Nanobody designs against an antibiotic biosynthesis monooxygenase from Acrocarpospora

Target sequence: MPNIGLIARIEAKPEYAEQVAKLLRDAVALAHEEDFTVHWYAFRESETTFGLFDTFNNEDGRTSHMEGKIARALLGAADTMLAEPPDIRPVDLLGTK

Starting nanobody, numbered sequentially along the chain: QVQLQESGGGLVQAGGSLRLSCTVSGRTDSIFIMGWFRQAAGKGREFVAAMYLPIGATYHTDSVKGRFTISKDSAKNTMYLQMNSLKPEDTAVYYCAHKSGPGGSSRSEGNYNWGQGTQVTVSS

Computed backbone of the complex, before any changes:
Amino acid sequence: MPNIGLIARIEAKPEYAEQVAKLLRDAVALAHEEDFTVHWYAFRESETTFGLFDTFNNEDGRTSHMEGKIARALLGAADTMLAEPPDIRPVDLLGTK
Amino acid sequence: QVQLQESGGGLVQAGGSLRLSCTVSGRTDSIFIMGWFRQAAGKGREFVAAMYLPIGATYHTDSVKGRFTISKDSAKNTMYLQMNSLKPEDTAVYYCAHKSGPGGSSRSEGNYNWGQGTQVTVSS
């Protein structure tokens, strides 16, 4: 059962909104490669606002995710495609189903 | 716990340079983001630059791109903000900040934990 997670808020520049959506949609395959990432959700809140919610069994898994291909792709695109720096917040899980 | 100590502020002429330092101690392996914010008199804090750890990817706000560079010396546990081509509008108190794992107590806004700040004044 996962104990911890990451919540990310991603604000795209309007002209890159569909490219950010595609980047996140394409990242599903990369998430499947990450044995240390238990759950991975990418979602869209509005035309330009997106989010990620990821869960891990321990801090090593969370660190491995932040070294992984998804994190590198998103952070590498941030300067070009995002209107704000990605807001990434660690969380403790209080419960899961 | 993570402790932050800023230094390197001061008075400089427009067009000049300063390098701000932020020495970090405590549980530095729990830090996901290090950054710099600034606050001009009578204004709110605004984002300047961030570094996402462990890979070291950086993000700079548009008004400082090409002039300011965030960097890190892991051996000294020190983050830097190199500020070149300074303008009077860069005058502010500059704050080093970090995000770390949950349960870190300290003052924060948007889950950042802030240092004391260092004044940078750019004369015209």

All structures and binding effects described here are inferred by computation, not measured.

1. What does I55E in the binder's CDR2 do? Prediction: It is expected to reduce affinity relative to the parent, the best design so far. I55 lies against target E67 and R72 in a helical region, while the glutamate design has no reliable placement. A negative charge beside E67 may be the difficulty. The parent stays.

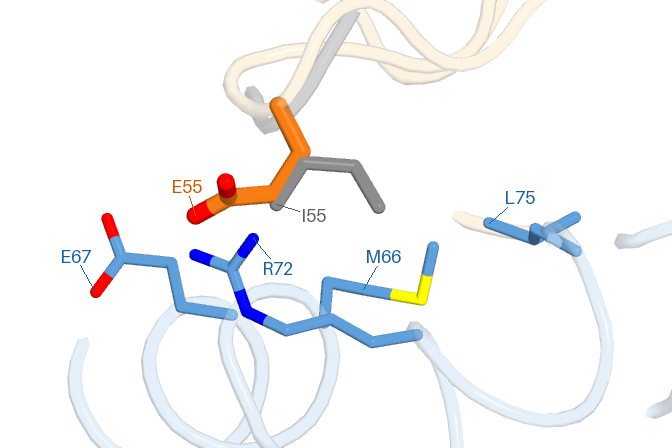
I55E laid onto the parent's pose, with the old side chain gray, the new one orange and target M66, E67, R72 and L75 blue. Dashes in these pictures mark polar contacts in a single prediction; a bond that most other predictions lack is treated as absent in the text.

2. How do Y52M, P54L and Y59L in CDR2 fare with P102K in CDR3? Prediction: The design comes out behind and is dropped. In the parent, Y52 touches target L75, P86 and I88, P54 meets M66 and E67, and P102 rests on P90–D92. Y59 covers target A78, D79, E84 and P85. Both tyrosines also hydrogen-bond to the target backbone, which methionine and leucine side chains cannot do, but the new pose is too uncertain to assign blame.

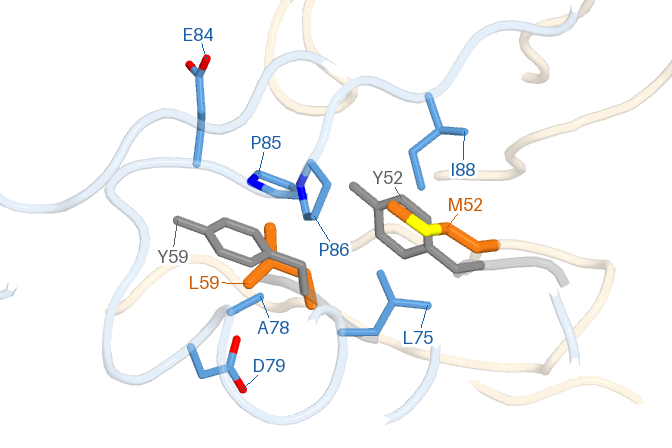
Y59L and Y52M near target L75, D79, P85 and P86.

3. What follows from G103Y in CDR3? Prediction: The change is predicted to stabilize the complex. Glycine makes no steady contact, whereas tyrosine reaches target L6, I88 and P90, a nonpolar strand surface that plausibly suits a broad ring. The pose shifts: binder G104 pairs backbone to backbone with target I88, and binder H60 hydrogen-bonds to target D79, while Y52 gives up its bond to target P86. This becomes the parent.

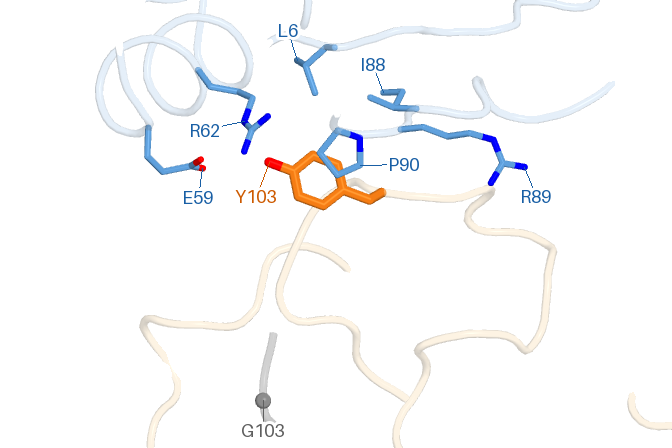
G103Y near target L6, I88 and P90, with the old binder laid onto the new pose.

4. What about G104R and S105A in CDR3? Prediction: The pair is strongly disfavored by the calculation. The parent's G104 and S105 run along a target strand, making backbone hydrogen bonds to I88 and D87 respectively. The changes may disturb that fit in this version of the loop, although no dependable pose shows how. Neither is kept.

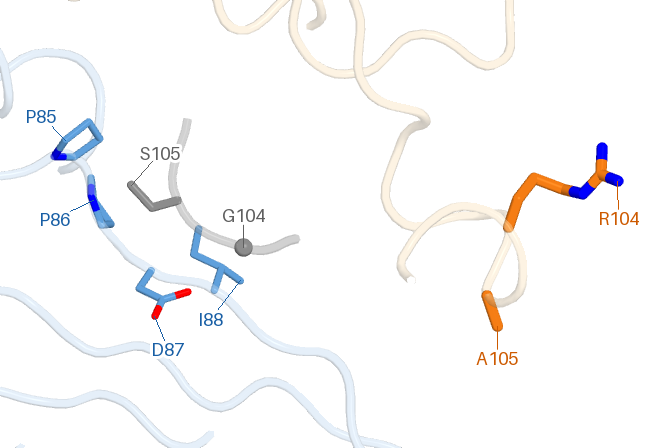
S105A and G104R laid onto the parent's pose near target P85–I88.

5. How does G104R do alongside I55V in CDR2? Prediction: This combination is predicted to diminish binding. Valine shortens the side chain that meets target R72, and arginine replaces the glycine paired with target I88. The binder cannot be placed with confidence, so the two effects remain unresolved. The parent stands.

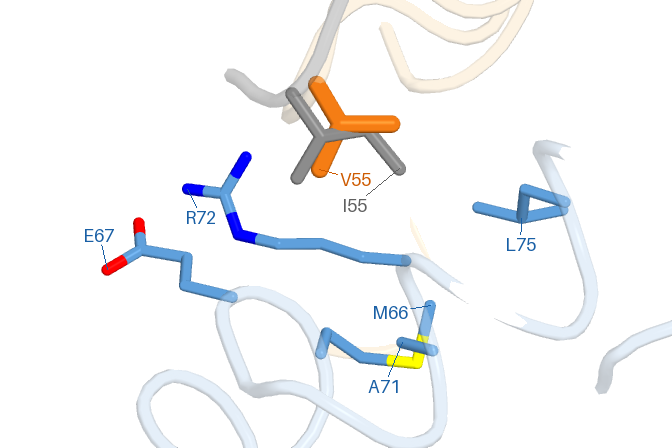
I55V near target E67, R72 and L75.

6. What happens with F32K in CDR1 plus P102Y, G104R and G110Y in CDR3? Prediction: The design comes out far ahead. Where P102 touches only target M66, Y102 also covers L6, I88 and P90, displacing binder Y103 toward target P85. R104 forms a salt bridge with target D87 and lies along R89 despite their like charges. F32 only grazes target M66, and neither K32 nor Y110 has a steady partner. The added ring and salt bridge are plausible contributors, and G104R's earlier showings suggest that it depends on context. All four changes carry forward.

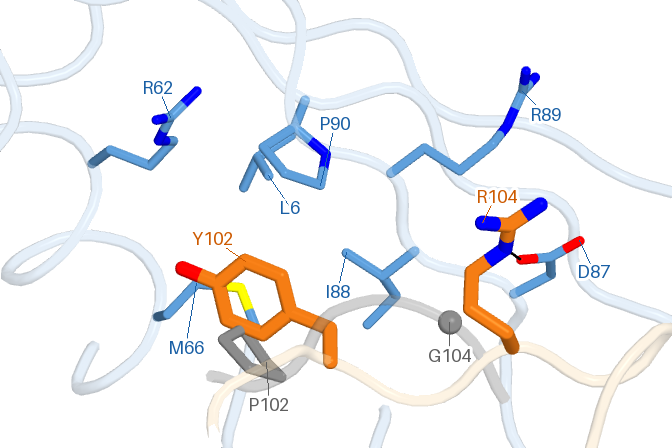
P102Y and G104R near target L6, M66, D87, I88, R89 and P90.

7. What comes of T58Y and Y59F in CDR2 with Y102R and S105G in CDR3? Prediction: They are expected to reduce affinity sharply, and are discarded. T58 only brushes the target, but Y59 hydrogen-bonds to the backbone of target L82–E84, and phenylalanine lacks its hydroxyl. Y102R brings charge to a nonpolar patch, and S105G removes a hydroxyl beside target E84. Any of these could matter, as no clear pose emerges.

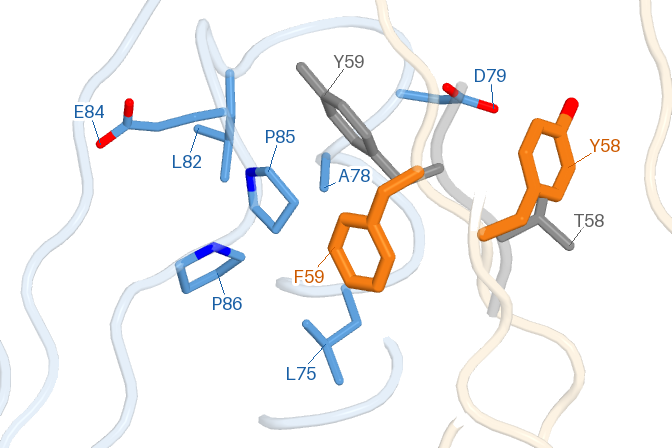
Y59F and T58Y laid onto the parent's pose near target L75, D79, L82 and E84.

8. How are P54L in CDR2 and Y102F in CDR3 judged? Prediction: The calculation heavily disfavors them. L54 meets target E67 and R72 more fully than proline does, but the pose shifts. F102 keeps only target M66, leaving L6 and P90 to binder Y103, and Y59 loses its bond to target L82. Either the missing hydroxyl or the loss of proline's rigidity could be responsible. The parent is retained.

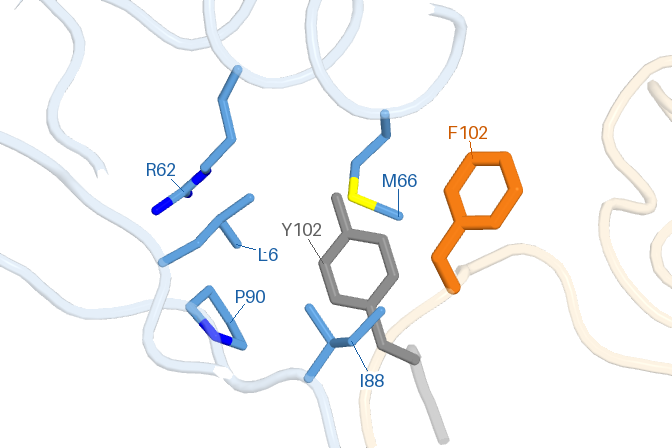
Y102F near target L6, M66, I88 and P90.

9. What is the effect of A57M in CDR2? Prediction: It is predicted to destabilize the complex greatly. A57 sits against L75 on a target helix, and with methionine the binder finds no convincing position. There is probably room for only a small side chain, so alanine stays.

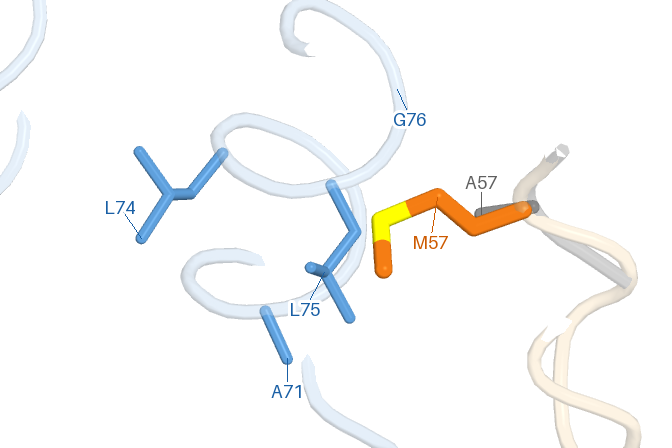
A57M laid onto the parent's pose near target A71, L74, L75 and G76.

10. How do Y52I, P54N, I55L and Y59M perform together in CDR2? Prediction: The design falls far behind and is set aside. The parent's Y52 touches target M66 and L75, P54 and I55 face E67 and R72, and Y59 bonds to the L82–E84 backbone. Removing both rings may strip away much of this contact, though the uncertain pose leaves that a guess.

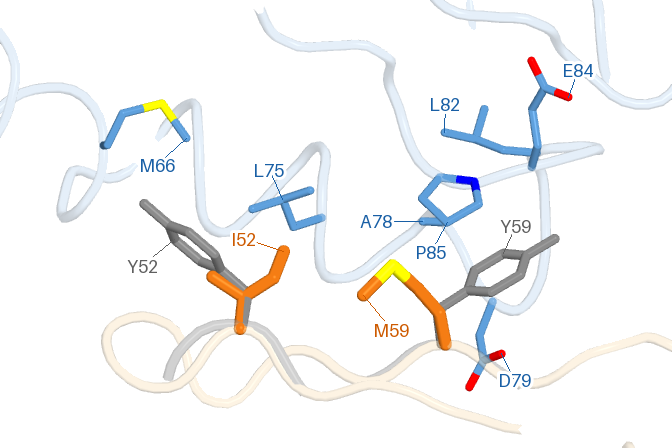
Y59M and Y52I laid onto the parent's pose near target M66, L75, D79 and E84.

11. What do Y52S in CDR2 and Y102N in CDR3 bring? Prediction: Binding is predicted to diminish markedly. Both tyrosines touch target M66, with Y52 extending to L75 and Y102 to L6, I88 and P90. Small polar side chains would likely leave these surfaces uncovered, and no trustworthy pose is found. Both tyrosines remain.

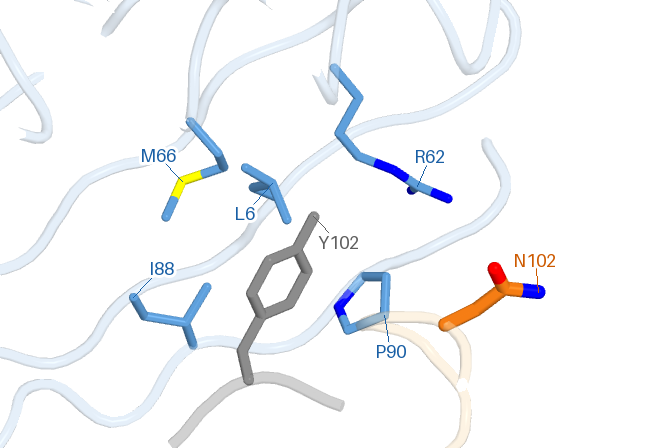
Y102N laid onto the parent's pose near target L6, M66, I88 and P90.

12. What results from G101T and S105A in CDR3? Prediction: The pair is favored by the calculation. Position 101 has no steady contact either way, and A105 trades serine's hydrogen bond to target E84 for a light touch on P85. The gains appear elsewhere: binder K32 forms a salt bridge with target E67, Y102 hydrogen-bonds to that same glutamate, and framework F47 meets target P85. The loop may settle differently, with Y103 again covering target L6, I88 and P90. This is the new parent.

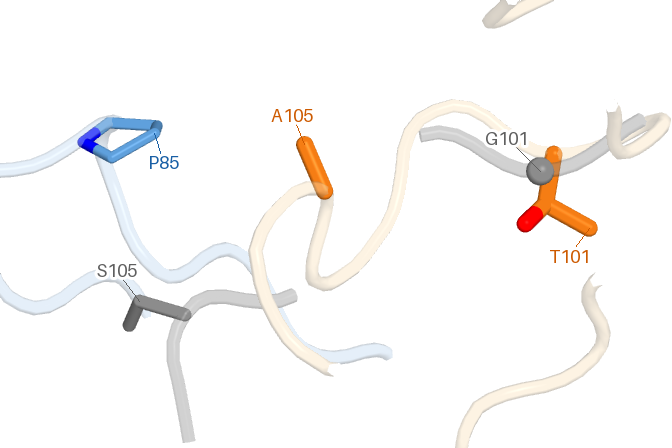
S105A and G101T, with target P85 drawn and the old binder laid onto the new pose.

13. Does L53W in CDR2 make a difference? Prediction: Expected affinity is essentially unchanged. Neither leucine nor tryptophan contacts the target steadily, so the extra bulk seems to have nothing to cover. L53 is kept.

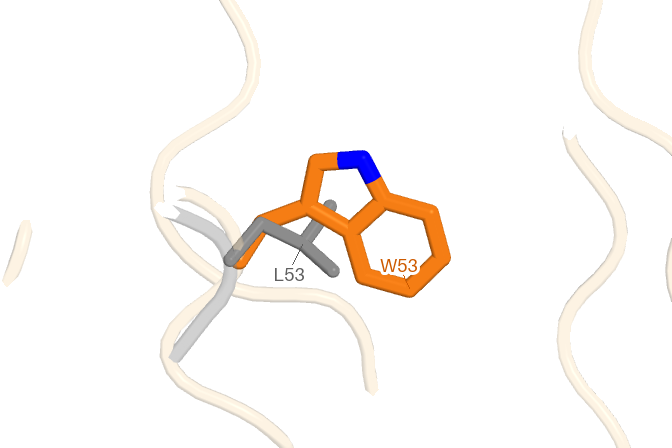
L53W, with no target residue close enough to be drawn.

14. How does Y102I in CDR3 fare? Prediction: It is expected to reduce affinity substantially. Isoleucine still touches target M66 but loses tyrosine's contact and hydrogen bond with E67. The salt bridges from binder K32 to target E67 and from binder R107 to target D87 also disappear. Nonpolar bulk alone seems insufficient here, and Y102 stays.

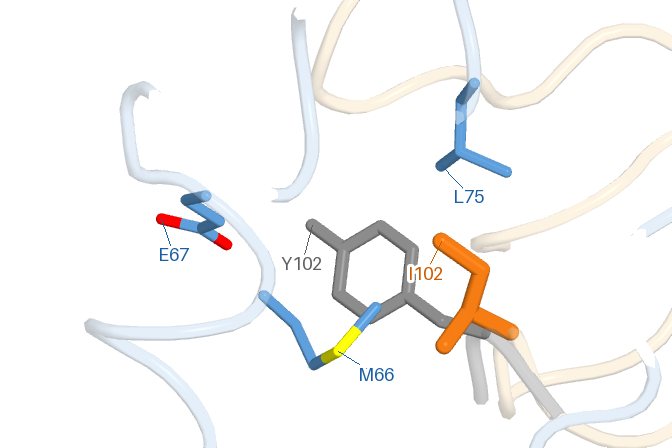
Y102I near target M66, E67 and L75.

15. What does Y110F in CDR3 do? Prediction: The design comes out behind. Y110 just skims target P90, and F110 has no steady contact. So faint an interaction does not readily explain the loss. The parent keeps its tyrosine.

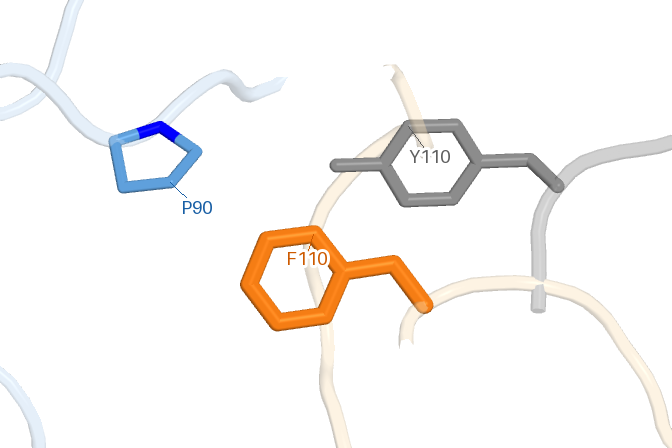
Y110F near target P90, with the old binder laid onto the new pose.

16. What is the effect of K32N in CDR1? Prediction: The complex is predicted to be strongly destabilized. Shorter, uncharged asparagine loses lysine's salt bridge with target E67. Binder Y102 also loses its bond to E67, and Y59 its bonds to target L82 and E84, suggesting that the charge pair helps seat the whole binder. K32 is retained.

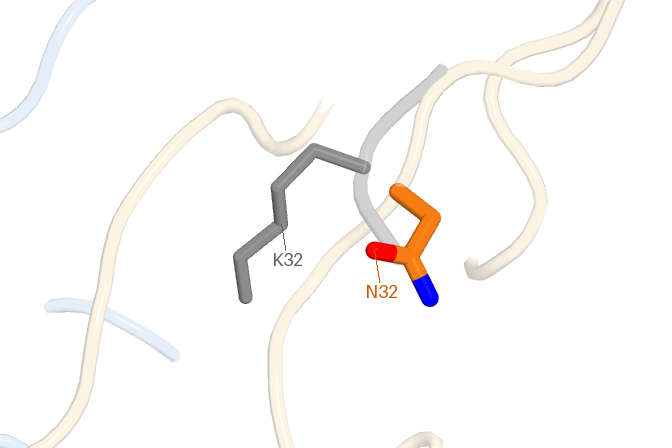
K32N with the old binder laid onto the new pose and no target residue close enough to be drawn.

17. Does K99Q in CDR3 matter? Prediction: The design comes out about level with the parent, which stays. K99 pairs with target D87 in the starting design, but here neither it nor glutamine has a steady partner. Binder R104 and R107 now engage D87, which may make this charge dispensable.

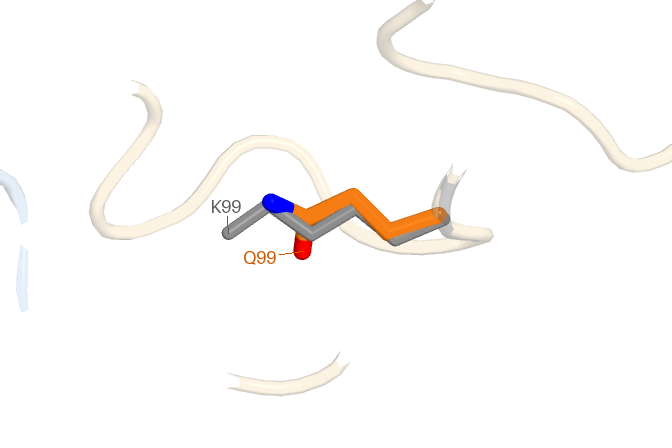
K99Q, with no target residue near enough to be drawn.

18. What happens with I55Q in CDR2? Prediction: The calculation shows no clear preference. Glutamine exchanges isoleucine's contact with target R72 for one with L75 and a hydrogen bond to the M66 backbone. Binder Y52 gains target P85 and P86, while K32 and Y102 let go of target E67. Gains and losses appear to cancel, and I55 stays.

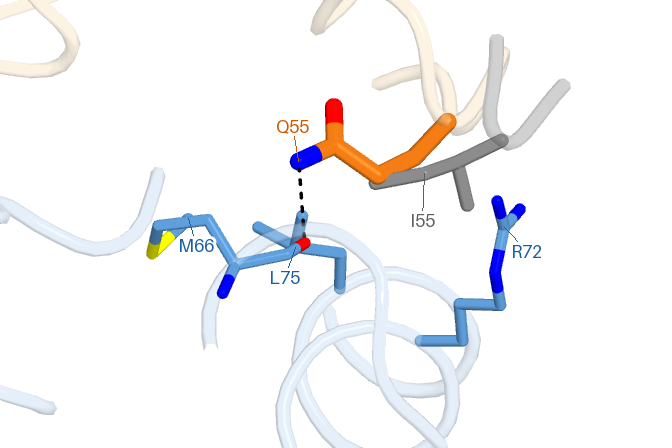
I55Q near target M66, R72 and L75.

19. How does I55F in CDR2 fare with Y103R, R104L and A105H in CDR3? Prediction: The set is predicted to diminish binding severely. F55 adds target L75 to its R72 contact, and L104 and H105 meet target P85. However, R103 leaves the nonpolar patch of target L6, I88 and P90 to lie beside the like-charged R89, though it pairs with the I88 backbone. The salt bridges to target D87 and E67 vanish too. These losses probably outweigh the gains, and the parent stands.

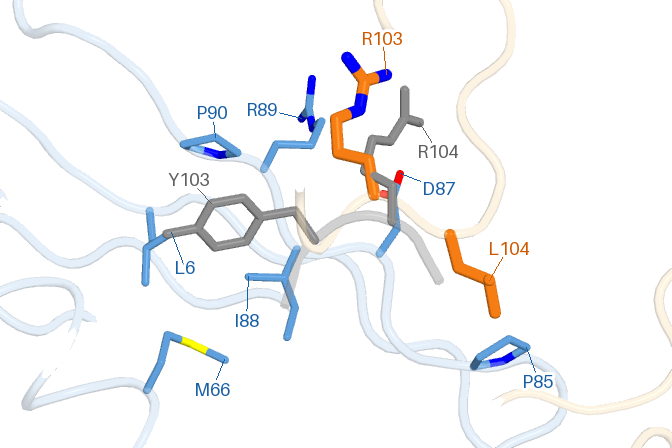
Y103R and R104L near target L6, P85, D87, I88, R89 and P90.

The best overall is design 12, which carries F32K, G101T, P102Y, G103Y, G104R, S105A and G110Y. It has a confidently modelled interface and is predicted to bind far better than the start.

Final sequence: QVQLQESGGGLVQAGGSLRLSCTVSGRTDSIKIMGWFRQAAGKGREFVAAMYLPIGATYHTDSVKGRFTISKDSAKNTMYLQMNSLKPEDTAVYYCAHKSTYYRASRSEYNYNWGQGTQVTVSS

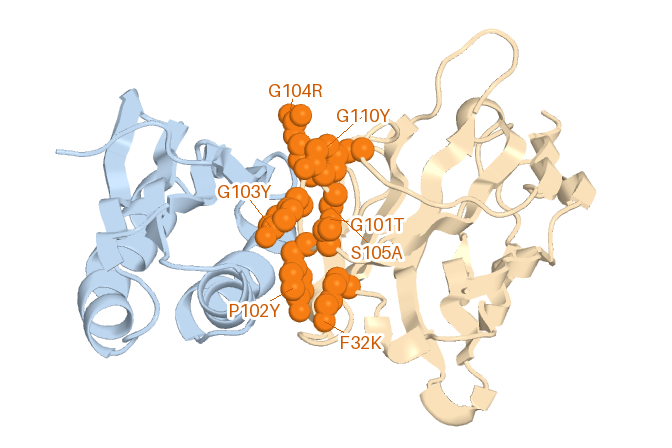
The whole final complex, with the target pale blue, the binder pale orange and the side chains that differ from the start as orange spheres.

For this target, the predictions favor a CDR3 that follows the strand around target I88. Tyrosine at binder position 103 covers the nonpolar L6, I88 and P90, while arginines at 104 and 107 pair with target D87, although R104 appears in an improvement only together with other changes. On the helical side, target E67 is best served by lysine at binder 32 and tyrosine at 102, whose ring also meets target M66.

In CDR2, the predictions favor a small residue at 57 against target L75, and isoleucine or glutamine at 55. Tyrosine at 59 bonds to the target's L82–E84 backbone and tyrosine at 52 meets L75; every design replacing either falls behind, though always with other changes. Framework F47, H60, D62 and K65 add contacts with target P85, D79 and K13.

The predictions argue against an acid at binder 55, bulk at 57, and giving up K32, Y102 or, less explicably, Y110. The changes tried at 53 and 99, which lack steady contact in the final design, make little computed difference.